The target is the Caudovirales tail fibre assembly protein from Enterobacterales.

Target sequence: MKHLKNLKQYTPEIPSLGLDVTYLRDENGNDWYEHQKEYSADTIKVAYDANGIICAFSHDVSMLWPFNLSVIEFSEEDTPKKLSNTGEWLFDGENIIPRQFSQTELEKQAQQDKDQLMVLATKVIAPLQDAKDLGIATEEELTKLKAWVIFRIQTNRVEVSAAPNITWPTYPNI

Starting binder sequence: SKEELIKEIKQEYLAILEKAYEEGDLTRGEFLINSSSTQAAKLLVKAGLSKPEIFKILFDQRIELKKIYQ

Predicted complex (target, then binder):
């Protein structure tokens, strides 16, 4: 199992691929280009960041650009079938596992969800409020307006610090 | 064309960095640039660039965009 850790940009004494090339070396001084051949052709090469989060993978190691990353190989058997580069997967030092989100990340995700709901509600409310203001709203539109204004008020009151244990308001059915 | 593709990749990286700066989440911005680099490399290989050329281009774009961010 080949593993190059913490690849950083450096200037080699002898730039074997030329001067117009960006070189990387791992924490033990191993050059990225010279050591690619030590990875097996049959494995999946996985790039992960300083927090262990998997951001890229390829069967062809030469397709990875591991600037400030580490690269380890896994057999296809030891690789999750649903592996993705979407931030949901972690290398824990031995295995590829589903990522556990920090409290800060959970709160940020909750804030993004809250912001999306506030935008959605405002978009639904705006034309209904216009119709009410002009005195041309139907009874159905007035009922819908009230429901969505209540939804927006409740959404605004959500405290994201309670993530992941947030009770979101129920969407109006109208 | 490879010139259009290089321009599109630069615009994508710029958008990621601008959003990361706006939201104060540089770690997520770095992650998104890292995760997009393999797909960018695949597209440039199909456009006929060698792998060393591709990695030079991607590195130079990151350095250029970091100057804008700073």
């Amino acid at each position: 199992m080949k593993h190059l850790k913490n690849l950083k940009q450096y200037t080699p004494e002898i730039p074997s691929l030329g001067l117009d090339v960006t070189y990387l070396r791992d924490e033990n001084g191993n050059d990225w280009y010279e050591h690619q051949k030590e990875y097996s052709a049959d494995t999946i090469k996985v790039a992960y960041d300083a927090n262990g989060i998997i951001c890229a993978f390829s069967h062809d190691v030469s397709m990875l650009w591991p600037f400030n990353l580490s690269v380890i190989e896994f057999s296809e058997e030891d690789t999750p079938k649903k592996l993705s580069n979407t931030g949901e997967w972690l290398f824990d030092g031995e295995n590829i596992i589903p990522r556990q989100f920090s409290q800060t990340e959970l709160e940020k995700q909750a804030q993004q969800d809250k912001d999306q709901l506030m935008v959605l509600a405002t978009k639904v409310i705006a034309p209904l409020q216009d119709a009410k203001d002009l005195g041309i709203a139907t009874e159905e539109e007035l009922t819908k307006l009230k429901a969505w204004v209540i939804f927006r008020i409740q959404t605004n009151r959500v405290e994201v610090s309670a993530a992941p244990n947030i009770t979101w308001p129920t969407y109006p059915n109208i | 064309s490879k010139e259009e593709l290089i321009k599109e990749i630069k615009q994508e990286y710029l958008a990621i960095l601008e959003k990361a700066y706006e939201e104060g989440d540089l770690t997520r911005g770095e992650f998104l640039i890292n995760s997009s680099s393999t797909q960018a490399a695949k597209l440039l290989v199909k456009a006929g660039l060698s792998k060393p050329e591709i990695f030079k281009i991607l590195f130079d774009q990151r350095i250029e965009l970091k100057k804008i961010y700073q």

All structures and outcomes here are computed predictions, not measurements.

## Step 1: position 66

The first mutation changes lysine 66 to leucine in the binder's third helix, where the lysine makes no lasting target contact. The variant ranks higher than the starting design and becomes the template. Leucine makes no lasting contact either, so the interface does not explain the gain.

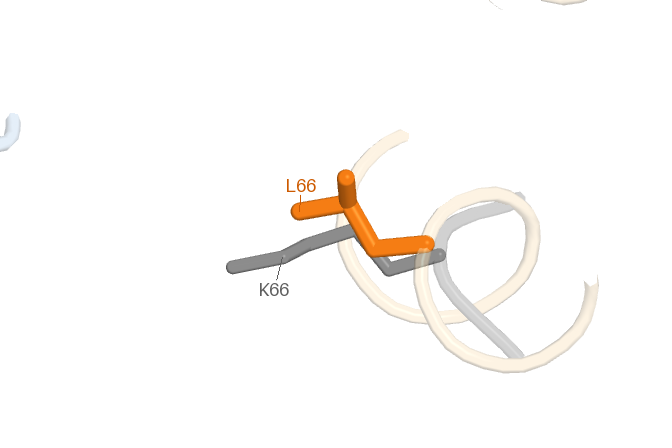
Lysine 66 (gray) to leucine (orange), with the old binder overlaid on the new pose and no target residue (otherwise blue) near enough to draw. Each close-up shows one of several predicted models, with close polar atoms joined by dashes; the text goes by what most predictions agree on, which may be fewer bonds.

## Step 2: position 42

Lysine 42, which rests against target Met63 from the second helix, is mutated to glutamate. The change is predicted to be strongly advantageous and is carried forward. Glutamate keeps the Met63 contact, while binder Thr38 gains a hydrogen bond to that residue's backbone and binder Pro52 meets target Tyr33. Reversing the charge may let the helices settle more favorably, although no new salt bridge appears.

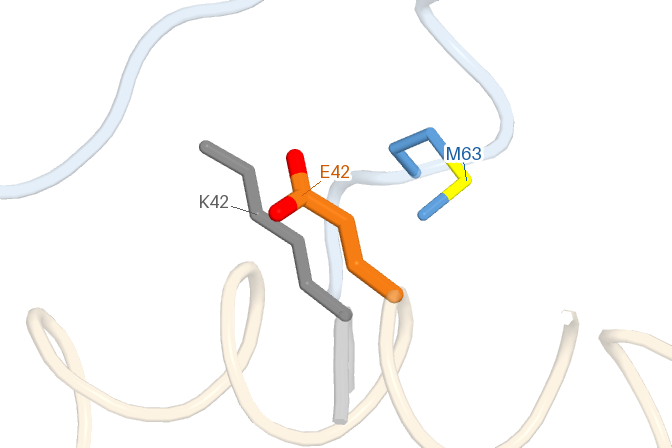
Lysine 42 to glutamate, beside target Met63.

## Step 3: position 41

Alanine 41, a second-helix residue that only grazes target Met63, is changed to lysine. This design ranks far lower than the template. No reliable bound arrangement emerges, suggesting that a long, charged side chain is hard to accommodate here.

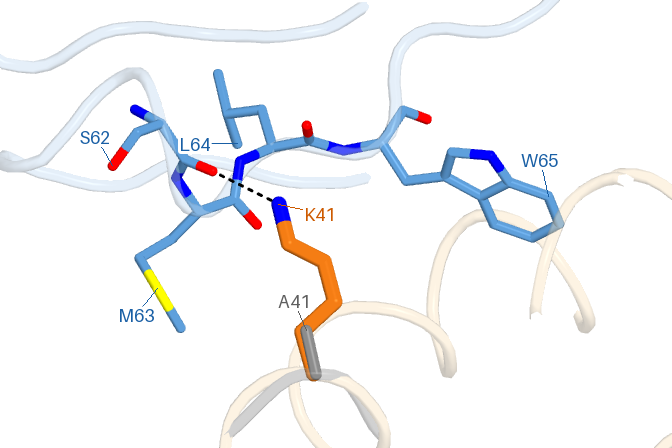
Alanine 41 to lysine, with target Ser62, Met63, Leu64 and Trp65.

## Step 4: positions 41 and 55

This step combines alanine 41 to lysine with phenylalanine 55 to asparagine. The alanine grazes target Met63, and the phenylalanine, in the third helix, lies against target Met63 and Trp65. The pair ranks lower than the template.

Binder Lys41 contacts target Met63 and hydrogen-bonds to the backbone of target Ser62, while binder Asn55 touches target Trp65 and hydrogen-bonds to target Tyr33. The binder loses its Thr38 hydrogen bond and its Phe59 contact with target Trp65. The penalty is milder than for the lysine alone, perhaps because the smaller asparagine leaves it room.

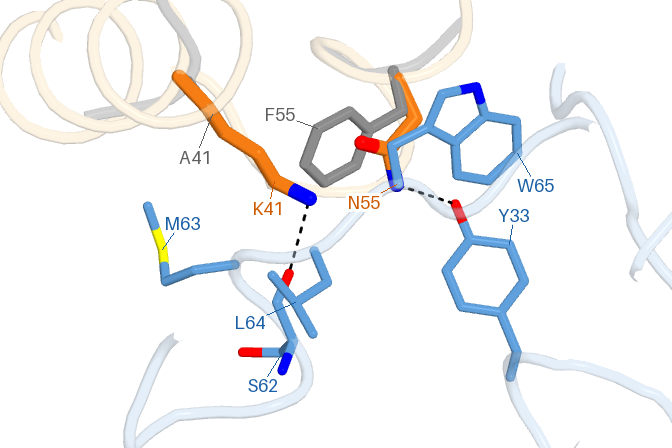
Alanine 41 to lysine and phenylalanine 55 to asparagine, with target Tyr33 and Ser62 through Trp65.

## Step 5: position 67

Lysine 67 to glutamate alters a third-helix residue with no persistent target contact. It is predicted to be severely damaging. Glutamate also stays off the target, but binder Pro52 loses target Val21 and Tyr33, and binder Lys51 loses target Met63. Binder Ala41 and Ile54 now meet target Trp65, and binder Phe55 meets target Tyr33, suggesting an indirect shift in how the binder sits.

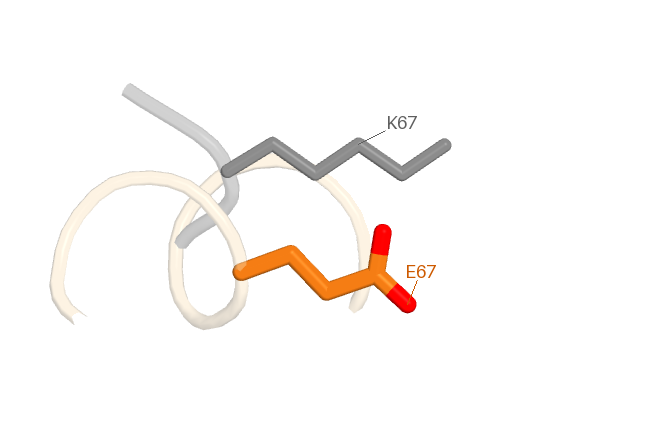
Lysine 67 to glutamate, with no target residue close enough to show.

## Step 6: positions 41 and 59

Alanine 41 to lysine, beside target Met63, is paired with phenylalanine 59 to histidine. This third-helix phenylalanine nestles against target Gln9, Thr22, Trp65 and Phe67. The variant ranks far lower and cannot be placed confidently on the target. The lysine did the same alone, so the histidine need not be responsible.

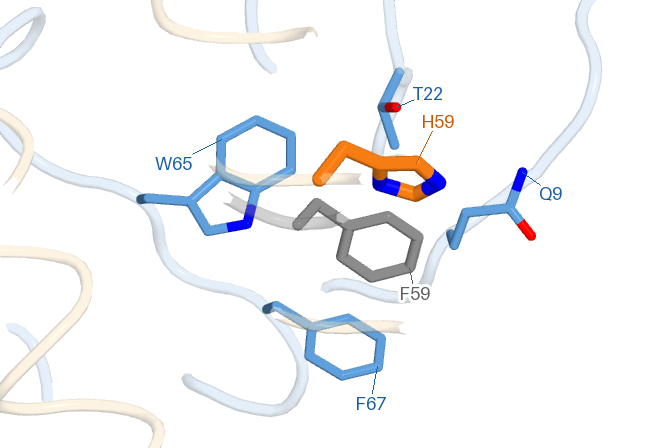
Phenylalanine 59 to histidine, overlaid on the template's pose, with target Gln9, Thr22, Trp65 and Phe67.

## Step 7: position 19

In the first helix, lysine 19 to alanine shortens a side chain that brushes target Gln112 and Asp115. The prediction is a heavily damaging change. Alanine has no stable target contact, and binder Thr38 loses its hydrogen bond. The lysine may supply a useful electrostatic attraction to target Asp115.

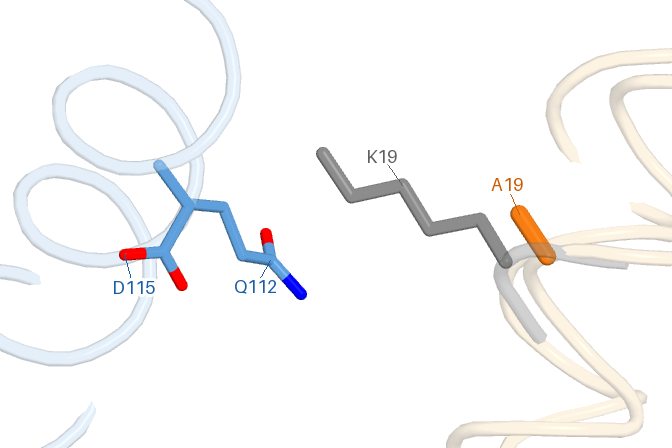
Lysine 19 to alanine, with target Gln112 and Asp115.

## Step 8: positions 42 and 55

Glutamate 42 to tryptophan accompanies phenylalanine 55 to leucine. Both original residues touch target Met63, and the phenylalanine also touches target Trp65. Together the mutations rank far lower, leaving no dependable model of the complex. Added bulk, lost charge or lost aromatic packing could each contribute.

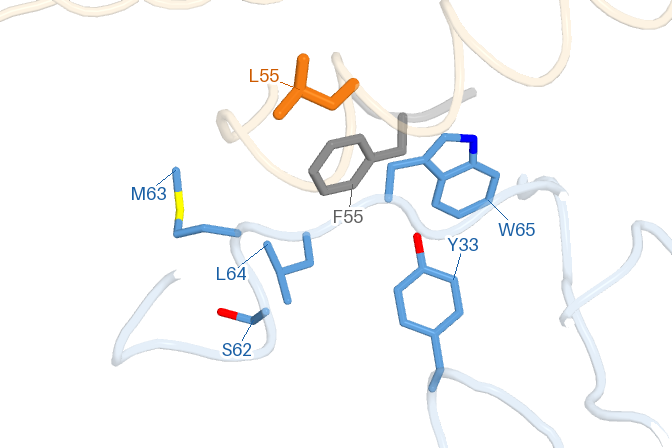
Phenylalanine 55 to leucine, overlaid on the template's pose, with target Tyr33 and Ser62 through Trp65.

## Step 9: position 62

Arginine 62, which leans on target Phe67 from the third helix, is mutated to lysine. This is predicted to be strongly damaging. Lysine retains the contact, and binder Ser37 and Ile63 reach target Trp65 and Phe67, respectively. However, binder Pro52 leaves target Tyr33 and binder Phe55 leaves target Met63. With charge conserved, arginine's flat guanidinium group may be what suits the aromatic neighbor.

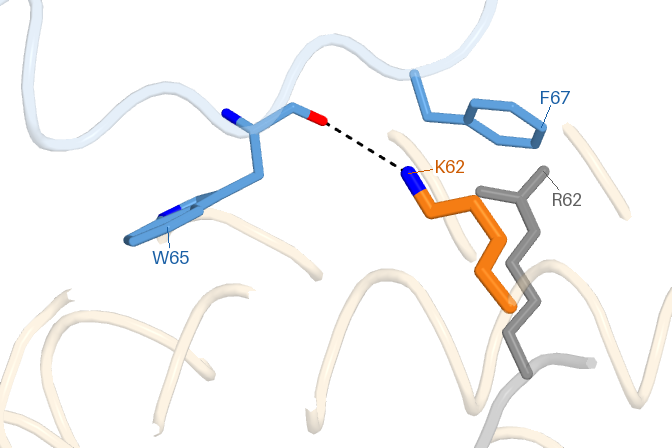
Arginine 62 to lysine, with target Trp65 and Phe67.

## Step 10: position 22

Glutamate 22 to lysine reverses a first-helix charge that has no regular partner on the target. The design ranks far lower. Lysine finds no partner either, and binder Pro52 and Phe55 lose target Tyr33 and Met63, respectively. The contacts do not reveal why the effect travels so far.

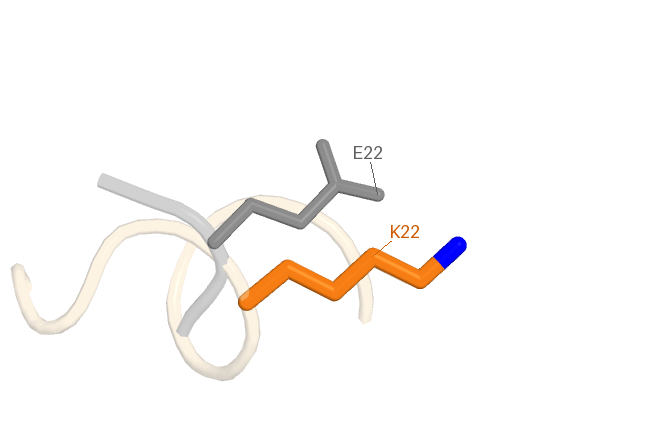
Glutamate 22 to lysine, with no target residue within drawing distance.

## Step 11: position 59

Phenylalanine 59 to leucine replaces the ring lying among target Gln9, Thr22, Trp65 and Phe67. The mutation is predicted to be very damaging, and the binder's placement becomes uncertain. Hydrophobicity alone seems insufficient, as a branched side chain probably fits this aromatic patch less well than a flat ring.

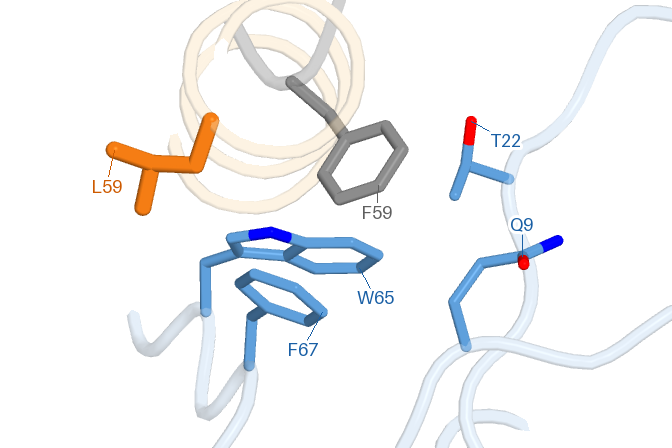
Phenylalanine 59 to leucine, overlaid on the template's pose, with target Gln9, Thr22, Trp65 and Phe67.

## Step 12: position 19

Lysine 19, in glancing contact with target Gln112 and Asp115, is changed to asparagine. The result ranks far lower. Asparagine holds no target contact, and although binder Ser37 gains target Trp65, the binder loses its Thr38 hydrogen bond and its Pro52 contact with target Tyr33. Taken with the alanine result, this suggests that length or positive charge matters here.

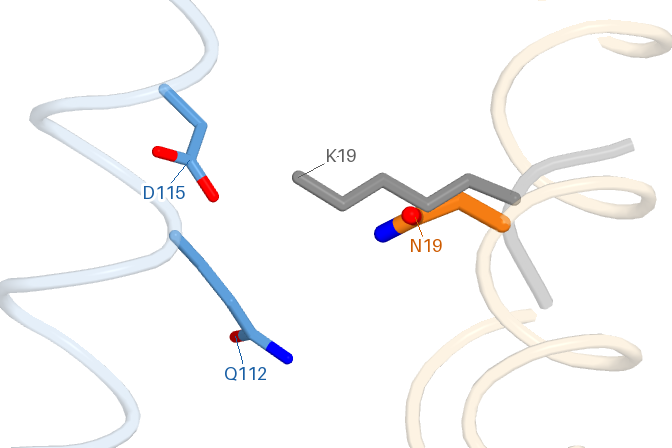
Lysine 19 to asparagine, with target Gln112 and Asp115.

## Step 13: position 41

Alanine 41 to histidine puts a ring where a methyl group skims target Met63. It is predicted to be severely damaging.

Histidine contacts target Ser62 and Met63 and hydrogen-bonds to the latter's backbone. Binder Ser37 and Leu58 gain target Trp65, and binder Phe55 gains target Thr22. In exchange, binder Thr38 loses its hydrogen bond, and binder Lys51 loses both target Met63 and its salt bridge to target Asp60. The larger residue appears to displace interactions worth more than those it adds.

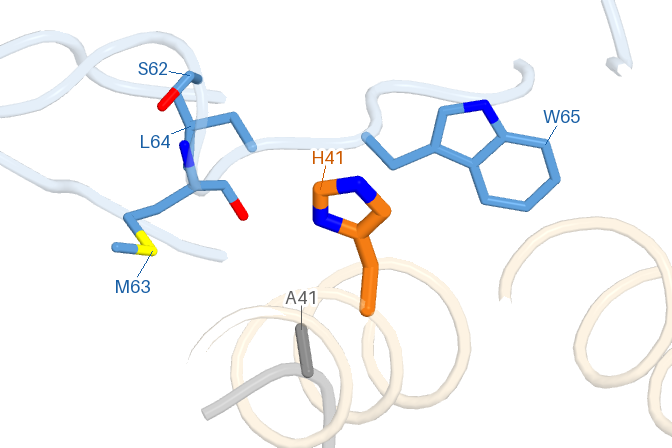
Alanine 41 to histidine, with target Ser62 through Trp65.

## Step 14: positions 19 and 42

Lysine 19 to alanine is combined with glutamate 42 to tyrosine. The lysine lightly touches target Gln112 and Asp115, and the glutamate lies against target Met63. The variant ranks far lower, without a well-defined bound position. Because the alanine is very damaging by itself, the tyrosine's effect is unresolved.

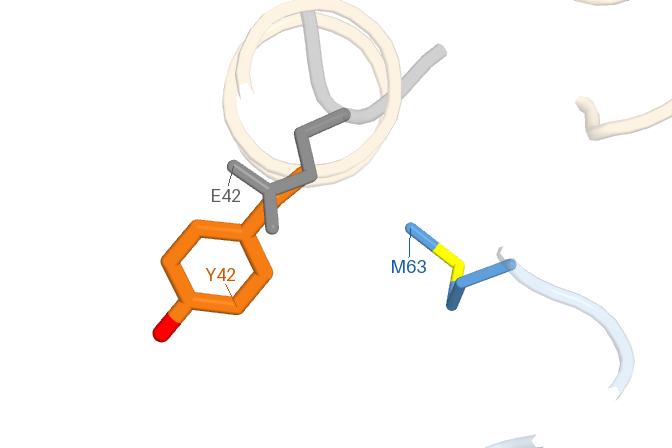
Glutamate 42 to tyrosine, beside target Met63.

## Step 15: positions 38 and 41

The second helix receives threonine 38 to valine and alanine 41 to histidine. The threonine hydrogen-bonds to the backbone of target Met63, a residue the alanine just reaches. The combination is predicted to be highly damaging, and no trustworthy complex results. Valine lacks the hydroxyl for that bond, but the histidine alone already carries a large penalty.

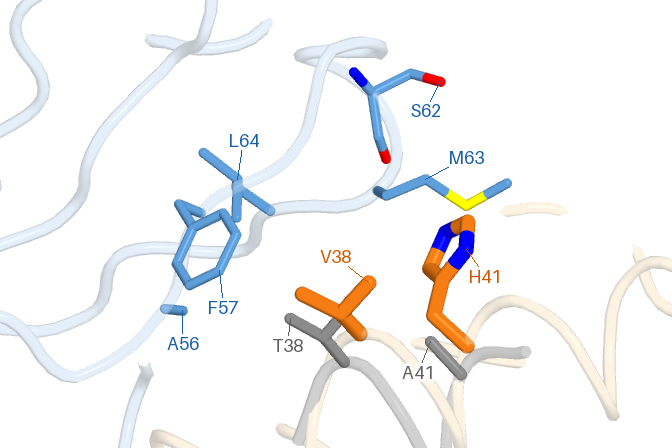
Threonine 38 to valine and alanine 41 to histidine, with target Ala56, Phe57 and Ser62 through Leu64.

## Step 16: positions 9 and 59

Isoleucine 9 to threonine is paired with phenylalanine 59 to histidine. The first-helix isoleucine has no sustained target contact, whereas the phenylalanine touches target Gln9, Thr22, Trp65 and Phe67. The variant ranks higher and becomes the template.

Histidine keeps all four contacts and adds hydrogen bonds to target Gln9 and Trp65, while threonine stays out of the interface. Binder Ile63 gains target Phe67, binder Ser35 loses target Cys55, and binder Asp25 loses its salt bridge to target Lys108. A ring that both packs and hydrogen-bonds is a plausible benefit, but neither mutation is tested alone.

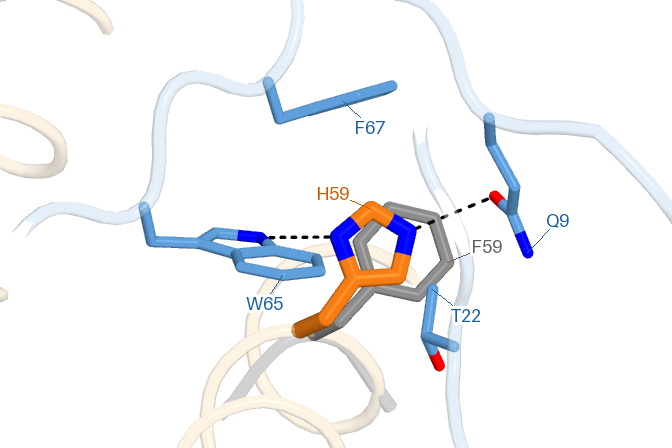
Phenylalanine 59 to histidine, with target Gln9, Thr22, Trp65 and Phe67.

## The resulting design

The best design comes from step 16 and carries isoleucine 9 to threonine, lysine 42 to glutamate, phenylalanine 59 to histidine and lysine 66 to leucine. It ranks far higher than the start, with a confidently predicted interface.

Final binder sequence: SKEELIKETKQEYLAILEKAYEEGDLTRGEFLINSSSTQAAELLVKAGLSKPEIFKILHDQRIELLKIYQ

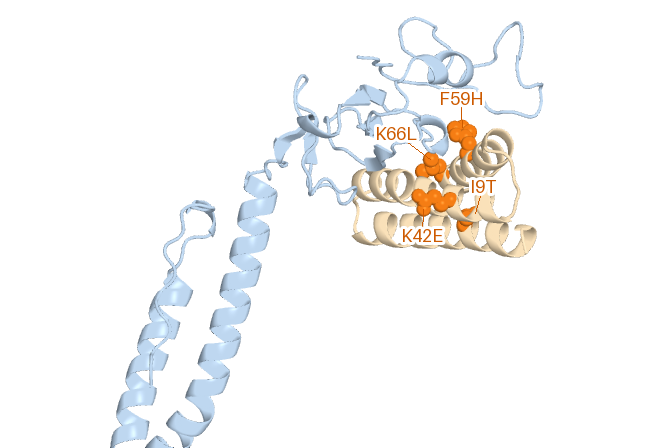
The final complex, with the target pale blue, the binder pale orange and side chains that differ from the start as orange spheres.

## What the predictions favor

The predictions favor a binder whose second and third helices cover a largely hydrophobic surface. Binder Phe31 lies on target Ile53, Cys55, Thr86 and Gly87, with binder Asn34 and Ser35 alongside, though these positions are untested. Binder Glu42, Val45, Lys51 and Phe55 surround target Met63. Binder Lys51 also pairs with target Asp60, and binder Pro52 meets target Val21 and Tyr33.

Near target Met63, the preferred binder residues are a small alanine at 41 and glutamate over lysine at 42. Threonine at 38 and phenylalanine at 55 are reasonable to retain, although both are changed only in pairs. Around target Trp65 and Phe67, the predictions favor a flat ring at binder position 59, either phenylalanine or histidine (alongside threonine at 9), and arginine at 62.

The binder changes to avoid are bulk at 41, leucine at 59, lysine at 62, a shorter neutral residue at 19, and charge reversal at 22 or 67, even though those last two positions lie outside the modelled interface.